A nanobody against the mRNA interferase RelE/StbE

How does a binder hold a surface that is part helix and part strand, with hydrophobic side chains lying among lysines and serines? It has to cover the nonpolar groups without leaving buried polar groups short of partners. That is the problem posed by this site on the mRNA interferase RelE/StbE from Dyadobacter.

Here is the target: MKYKVSYAKRALKELSKLPSKAVGQMVKKINSLAENPYQAGVRKLTDTDEIYRARVGNYRILYEINDGELHVIIVAIGDRKDVYSR

Here is the starting nanobody: QWQLVESGGGLVQAGGSLRLSCTASGFDARIDQMGWYRQTAGNEREWVAFIFSNGQTKYADSVKGRFTISRDNAKNTVYLQMNSLKPEDTAVYYCAAIVNLGIYPQHWGQGTPVTVSS

Predicted starting complex, target first:
């Protein structure tokens, strides 16, 4: 893999609460992002930080790119992302 | 140094069973979550199963009801019991572990090949 993956504690907790089908979709997307975190369809959330959002079905992944690392910050239902920005 | 070492792969006839093991060694940090993935030539790595720190298990639809993930925390070992194997299950199986170091990096084993003959 091009990028090493790490998780914030809350992202792991959120992942554990998802149905298995959603877990599979999330993990597939995280692995895809680890090969290319700048793929089409991702959105950079700030001009100054390497923080991005990707969509996975009804869910979104918030992640940060740092020194060859893909850090998963949050996994959230997409239409409620603004409520759960932390 | 840490290692994840998979074992138990091999050649088996369709309908058969295998038990994969993955032992984590050299970590003085806590292993939080463990799982299994698999990969066939020319395809991306596919998630198979997770076991979370709270004991919850999750399975891909393709293996649900046939595969069982379990762990032995005293041995830092995760298992994948694979029953009713199909030729479609032929792949290299990778162990993954998420280690609590304040942040939670994911580590990979080197893989163990499984071949299911028709």
């Amino acid at each position: 893999m091009k990028y090493k993956v790490s998780y914030a504690k809350r992202a792991l907790k959120e992942l554990s609460k998802l149905p298995s089908k959603a877990v599979g979709q999330m993990v597939k997307k995280i692995n895809s992002l680890a090969e290319n975190p700048y793929q089409a369809g991702v959105r950079k959330l700030t001009d100054t930080d390497e923080i991005y959002r990707a969509r996975v079905g009804n869910y979104r992944i918030l992640y940060e790119i740092n020194d060859g690392e893909l850090h998963v910050i949050i996994v959230a239902i997409g239409d409620r992302k603004d409520v759960y920005s932390r | 140094q840490w290692q994840l070492v998979e074992s138990g792969g091999g050649l088996v006839q369709a309908g058969g069973s295998l038990r994969l093991s993955c032992t984590a060694s050299g970590f003085d940090a806590r292993i939080d979550q463990m799982g299994w993935y698999r990969q066939t030539a020319g395809n991306e790595r596919e998630w198979v199963a997770f076991i979370f720190s709270n004991g919850q298990t999750k399975y891909a639809d393709s293996v649900k009801g046939r595969f069982t993930i379990s762990r032995d925390n005293a041995k830092n070992t995760v298992y994948l019991q694979m029953n009713s194997l199909k030729p479609e299950d032929t792949a290299v199986y990778y162990c993954a572990a998420i280690v609590n170091l304040g942040i939670y990096p994911q580590h990979w084993g080197q893989g163990t090949p499984v071949t299911v003959s028709s």

All structures and outcomes here are computed, not measured. Numbering runs sequentially along each chain, without an antibody scheme. Substitutions are always in the binder, and each variant is compared with the template, the best design so far.

We begin with K58L/I103F. In CDR2, K58 hydrogen-bonds to the target backbone at S16 and L18, while I103 in CDR3 touches target H71. With the pair in place, predicted binding falls sharply. No reliable pose emerges; leucine's inability to make those bonds may contribute.

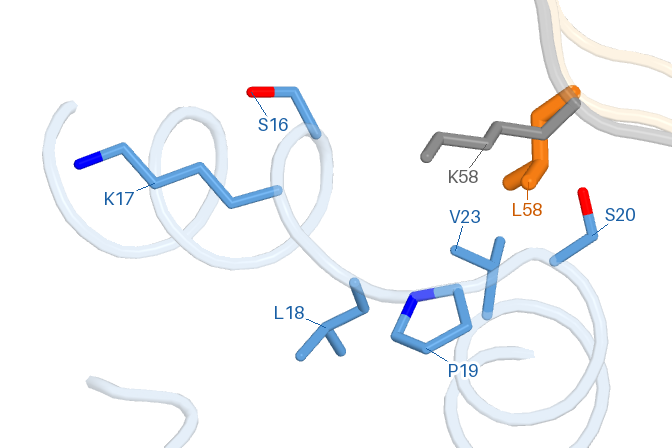
K58L overlaid on the template pose near target S16 and L18, with the old side chain gray, the new orange and the target blue. Each close-up shows one of several predicted models, with close polar atoms joined by dashes; only those that persist from model to model count as bonds in the text.

In Q56N/Y104R, CDR2's Q56 starts out grazing target S16, while Y104 pairs backbones with target Y7 and lies against Y7, K9 and L12. The binder ends up with about the same predicted affinity. N56 bonds to the S16 backbone, and R104 keeps the pairing but loses L12, so gains may offset losses.

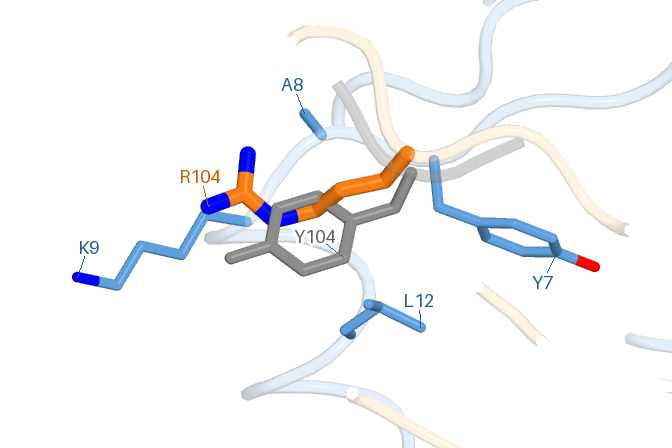
Y104R beside target Y7, K9 and L12.

Q56L/Q106Y changes the same glutamine along with CDR3's Q106, whose backbone bonds to that of target V5. Afterward, the binder is predicted to bind much more loosely. L56 rests on target S16, but Y106 finds no lasting partner, suggesting a weakened hold on the strand.

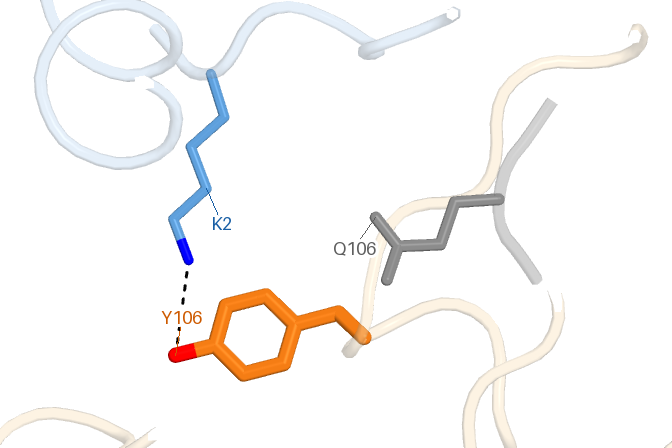
Q106Y near target K2, with the template overlaid on the new pose.

F50I replaces a CDR2 ring lying on the target's helical V23 and V27. It is predicted to be a setback. Isoleucine hardly reaches either valine, probably being too small, and binder Y59 loses its backbone bond to target S20.

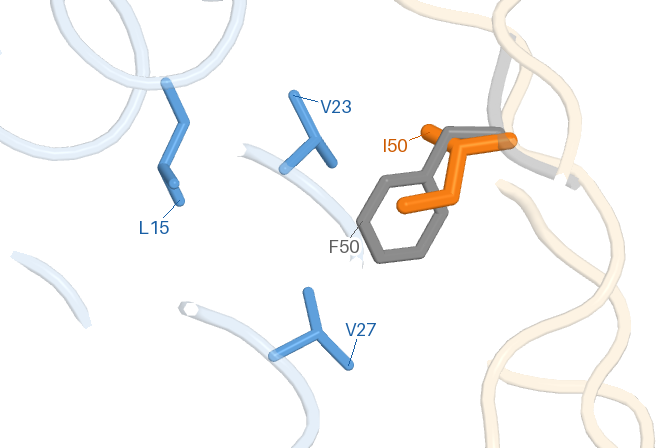
F50I beside target L15, V23 and V27.

Q56H/I103L revisits the positions by target S16 and H71. With these substitutions, modelled binding falls. H56 bonds to the S16 backbone, but L103 only skims target E69 and H71, so poorer packing may outweigh the new bond.

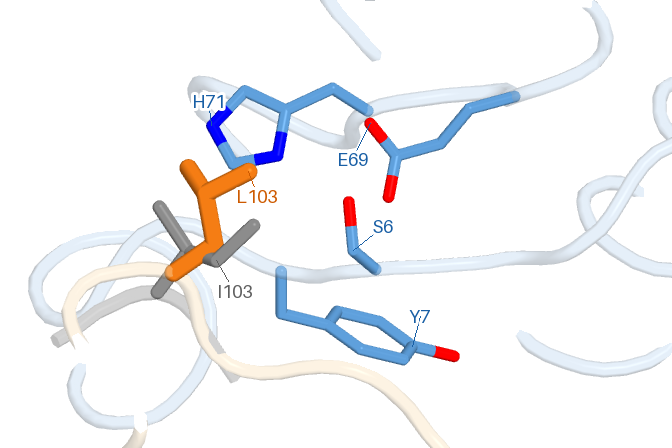
I103L near target S6, Y7, E69 and H71.

I98V/Y104R alters two CDR3 residues that both touch target Y7 and L12. The binder ends up far worse in the prediction, with no dependable pose. Since R104 is tolerated alongside N56, suspicion falls on the shortened side chain at 98.

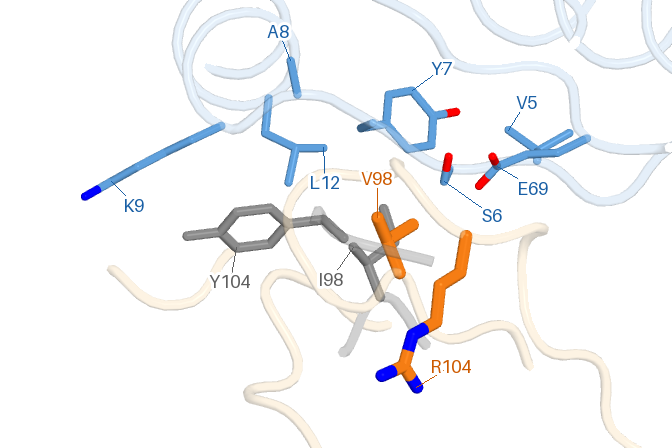
I98V/Y104R overlaid on the template pose near target Y7, K9 and L12.

F52Y adds a hydroxyl to a CDR2 ring resting against target L15 and S16. After this substitution, predicted binding is much looser. The pose is uncertain, so we can only guess that the hydroxyl fits poorly against the helix.

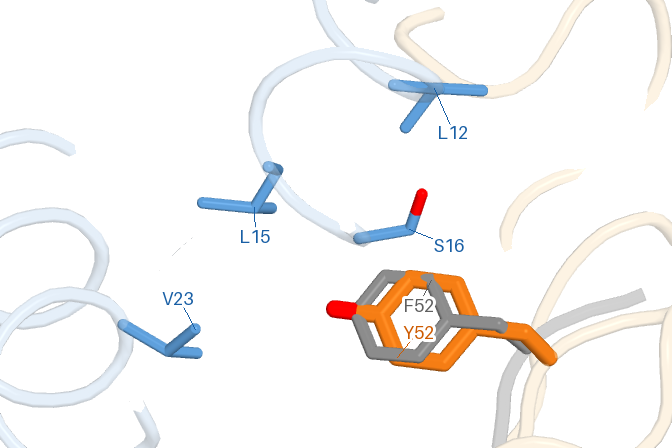
F52Y overlaid on the template pose near target L12, L15 and S16.

I98L/I103V reshapes the side chain on target Y7 and L12 and trims the one on H71. This is a predicted improvement, and it becomes the template. Both residues keep their partners, and binder F52 now reaches target L12. Packing around that leucine may be snugger, though neither substitution can take sole credit.

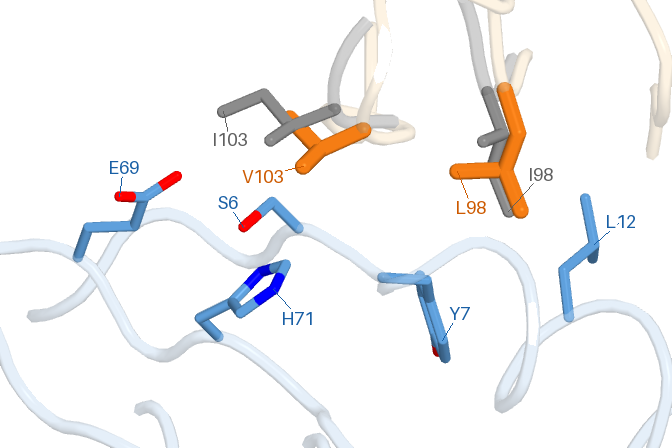
I98L/I103V beside target Y7, L12 and H71.

F52S/Q106V removes the ring on target L12, L15 and S16 and changes the residue paired with V5. With both in place, predicted binding falls steeply. The pose shifts, and although V106 keeps the pairing and touches target Y7, S52 holds nothing consistently. Lost helix coverage is a plausible cause.

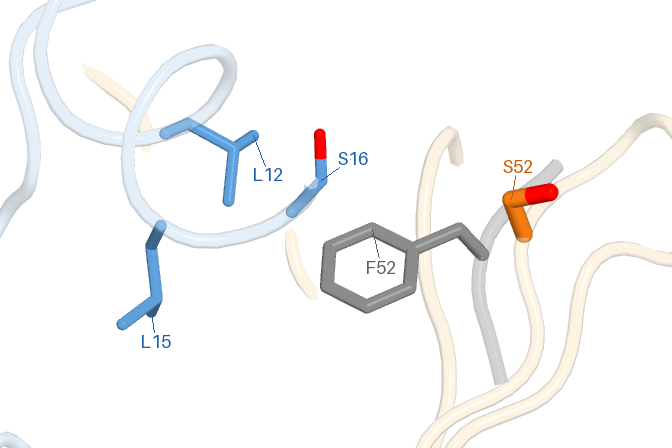
F52S near target L12, L15 and S16.

Y104P puts proline where tyrosine pairs with target Y7 and covers K9 and L12. The binder is predicted to bind about as well as before. In a shifted pose, P104 disengages and the bond to target V5 disappears, while binder Q56 meets target S16 and binder P105 meets target K4. These contacts do not readily explain the tie, and the template stays.

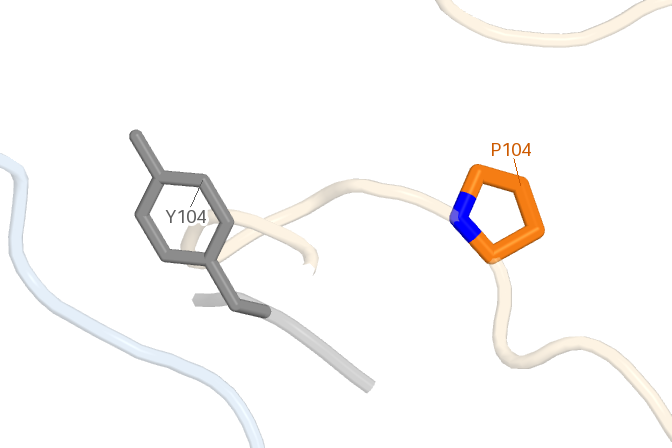
Y104P with the template overlaid on the new pose and no target residue close enough to draw.

K58L/Q106F replaces the residues that bond to the target backbone at S16, L18 and V5. After these changes, predicted binding is looser. The binder docks differently, with L58 on target L12, L15 and S16 and F106 on G24 and K28. The new packing apparently cannot repay the lost hydrogen bonds.

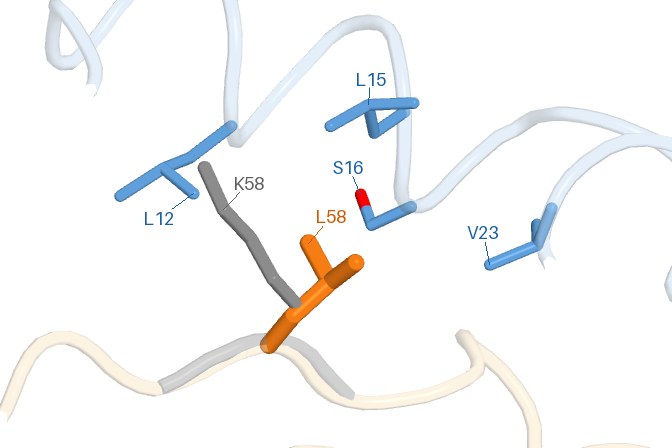
K58L near target L12, L15 and S16, with the template overlaid on the new pose.

Q33W/Y104V enlarges a CDR1 residue touching target L12 and shrinks the tyrosine on Y7, K9 and L12. It is expected to be a large setback. Without a trustworthy pose, we cannot separate possible crowding by tryptophan from loss of the tyrosine.

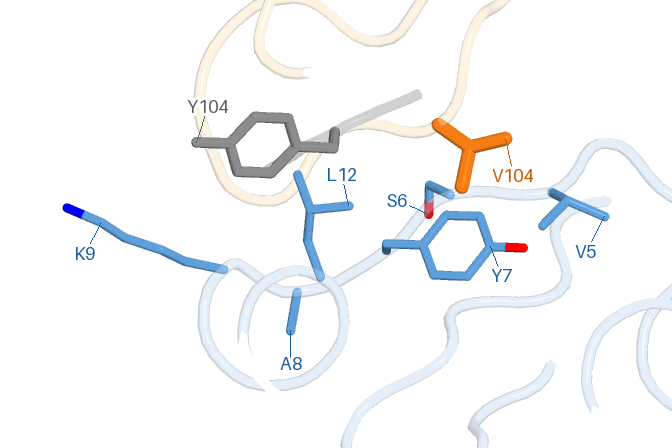
Y104V overlaid on the template pose near target Y7, K9 and L12.

P105T replaces a CDR3 proline that only brushes target V5 and S6. With threonine in place, predicted binding rises, and we carry it forward. T105 leans on target K4 and hydrogen-bonds to S6, while binder D32 reaches target L12. A small hydroxyl-bearing residue seems to suit this polar strand.

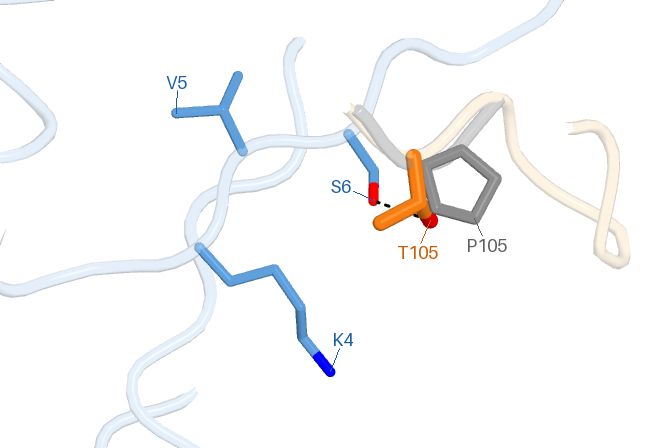
P105T beside target K4, V5 and S6.

Y104G strips away the side chain covering target Y7, K9 and L12. Here the binder ends up with far weaker computed binding. G104 loses even the backbone pairing. Glycine's flexibility may unsettle the loop in a way that rigid proline does not.

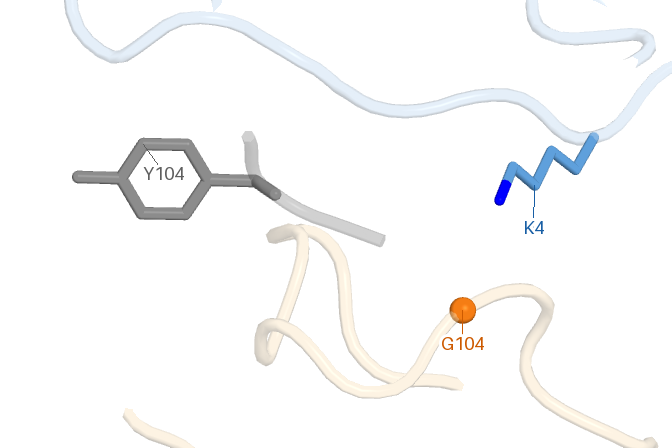
Y104G near target K4, with the template overlaid on the new pose.

Y104T offers those same target residues a short, branched side chain. Afterward, the binder is expected to hold more loosely. T104 keeps the backbone bond but none of the packing, and binder F52 loses target L12, suggesting that the bond alone is not enough.

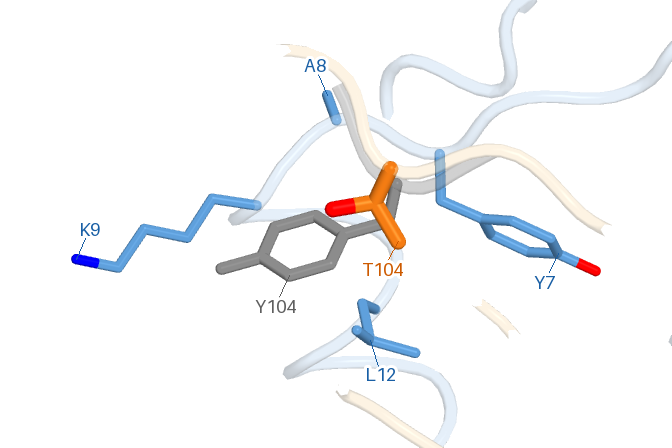
Y104T beside target Y7, K9 and L12.

V103G/Q106Y changes a valine now resting on target S6 and the glutamine paired with V5. The combination is a predicted setback. Both new residues merely graze target Y7, and binder Y37 and W47 lose target V27. Loosening at the strand may be spreading across the interface.

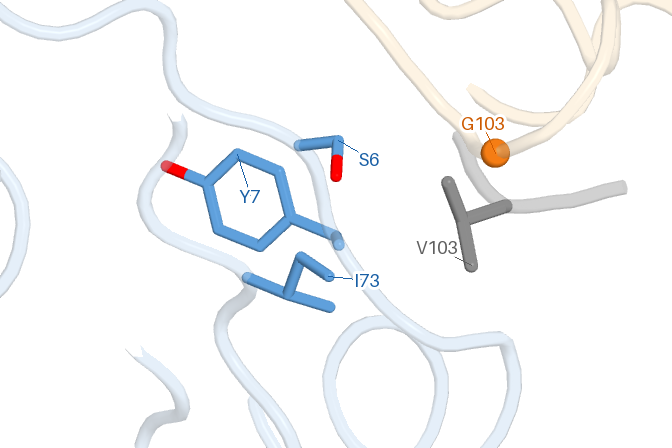
V103G near target S6, Y7 and I73.

A29G/V103I changes a CDR1 alanine with no stable target contact and returns the residue on target S6 to isoleucine. With both in place, modelled binding rises, giving a new template. G29 still has no steady partner, I103 stays on S6, and binder D32 loses target L12, so the contacts leave this gain unexplained.

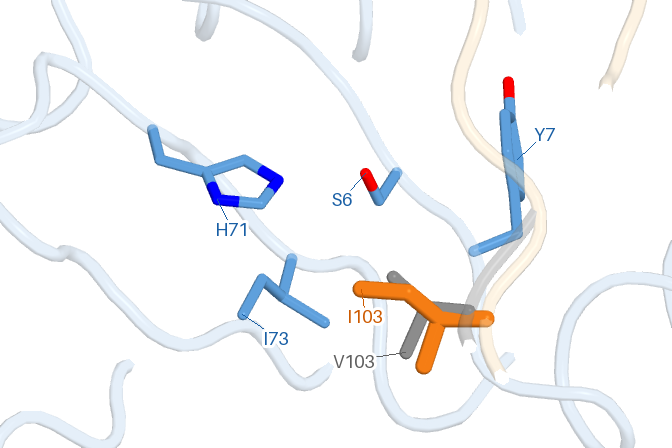
V103I near target S6, Y7, H71 and I73.

Q56N shortens a glutamine that, in this template, bonds to the backbone of target S16. Expected binding ends up about the same, so we keep Q56. N56 makes no lasting contact, and binder K58 also loses its bond to S16, which suggests those particular bonds are dispensable.

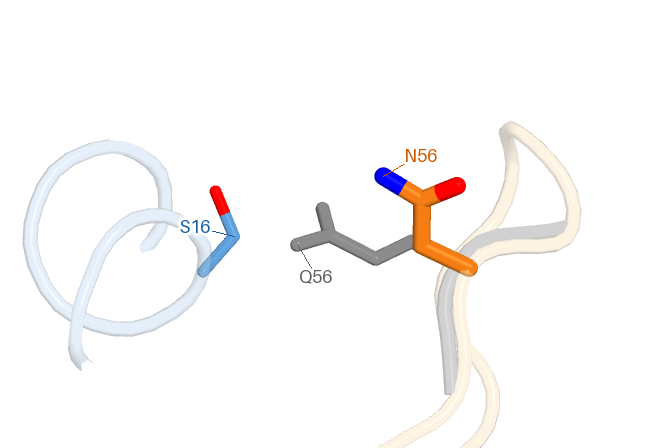
Q56N near target S16.

I103Y/Y104Q replaces the isoleucine on target S6 and the tyrosine on Y7, K9 and L12. After this pair, the binder is predicted to bind far more loosely. Yet Y103 touches target S6 and I73, while Q104 keeps the Y7 pairing, touches L12 and bonds to the K9 backbone. Lost packing on Y7 and K9 may contribute, but the contacts hardly explain so large a drop.

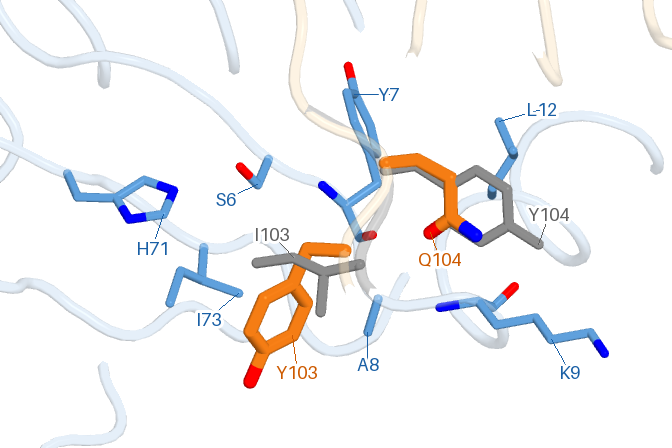
I103Y/Y104Q among target S6, Y7, K9, L12 and I73.

The best design overall carries A29G/I98L/P105T, with position 103 back at its starting isoleucine. Its interface is confidently modelled, and it is predicted to bind far better than the start.

Its sequence is: QWQLVESGGGLVQAGGSLRLSCTASGFDGRIDQMGWYRQTAGNEREWVAFIFSNGQTKYADSVKGRFTISRDNAKNTVYLQMNSLKPEDTAVYYCAALVNLGIYTQHWGQGTPVTVSS

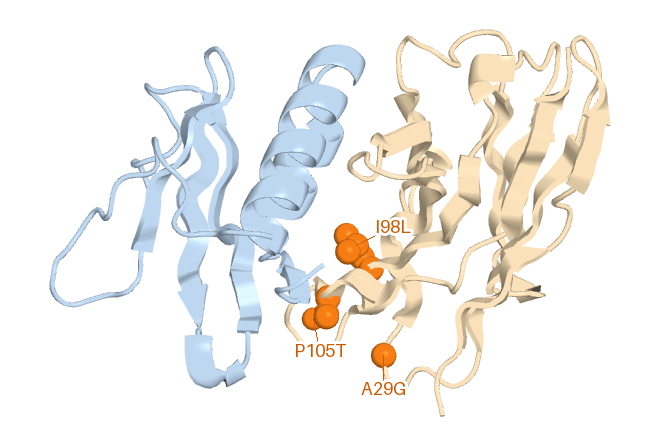
The final complex, with the target pale blue, the binder pale orange and side chains that differ from the start as orange spheres.

So what does this target want? Along its strand, the predictions favor a CDR3 whose backbone pairs with target Y7 and V5 through binder Y104 and Q106, with threonine at 105 bonding to target S6. They favor leucine at 98 against target Y7 and L12, and isoleucine or valine at 103, though those preferences rest on paired substitutions.

Over the helices, they favor aromatic cover: binder Y37, W47 and F50 on the patch around target V23 and V27, and binder F52 on target L12 and S16. Nearby, binder K58 donates hydrogen bonds to the target backbone, and binder E44 forms a salt bridge with target K28.

Binder position 56 tolerates either amide. The predictions argue against shrinking F50, adding a hydroxyl to F52, or putting glycine or threonine at 104. Less directly, they also discourage serine at 52, leucine at 58, valine at 98 and aromatic rings at 103 or 106.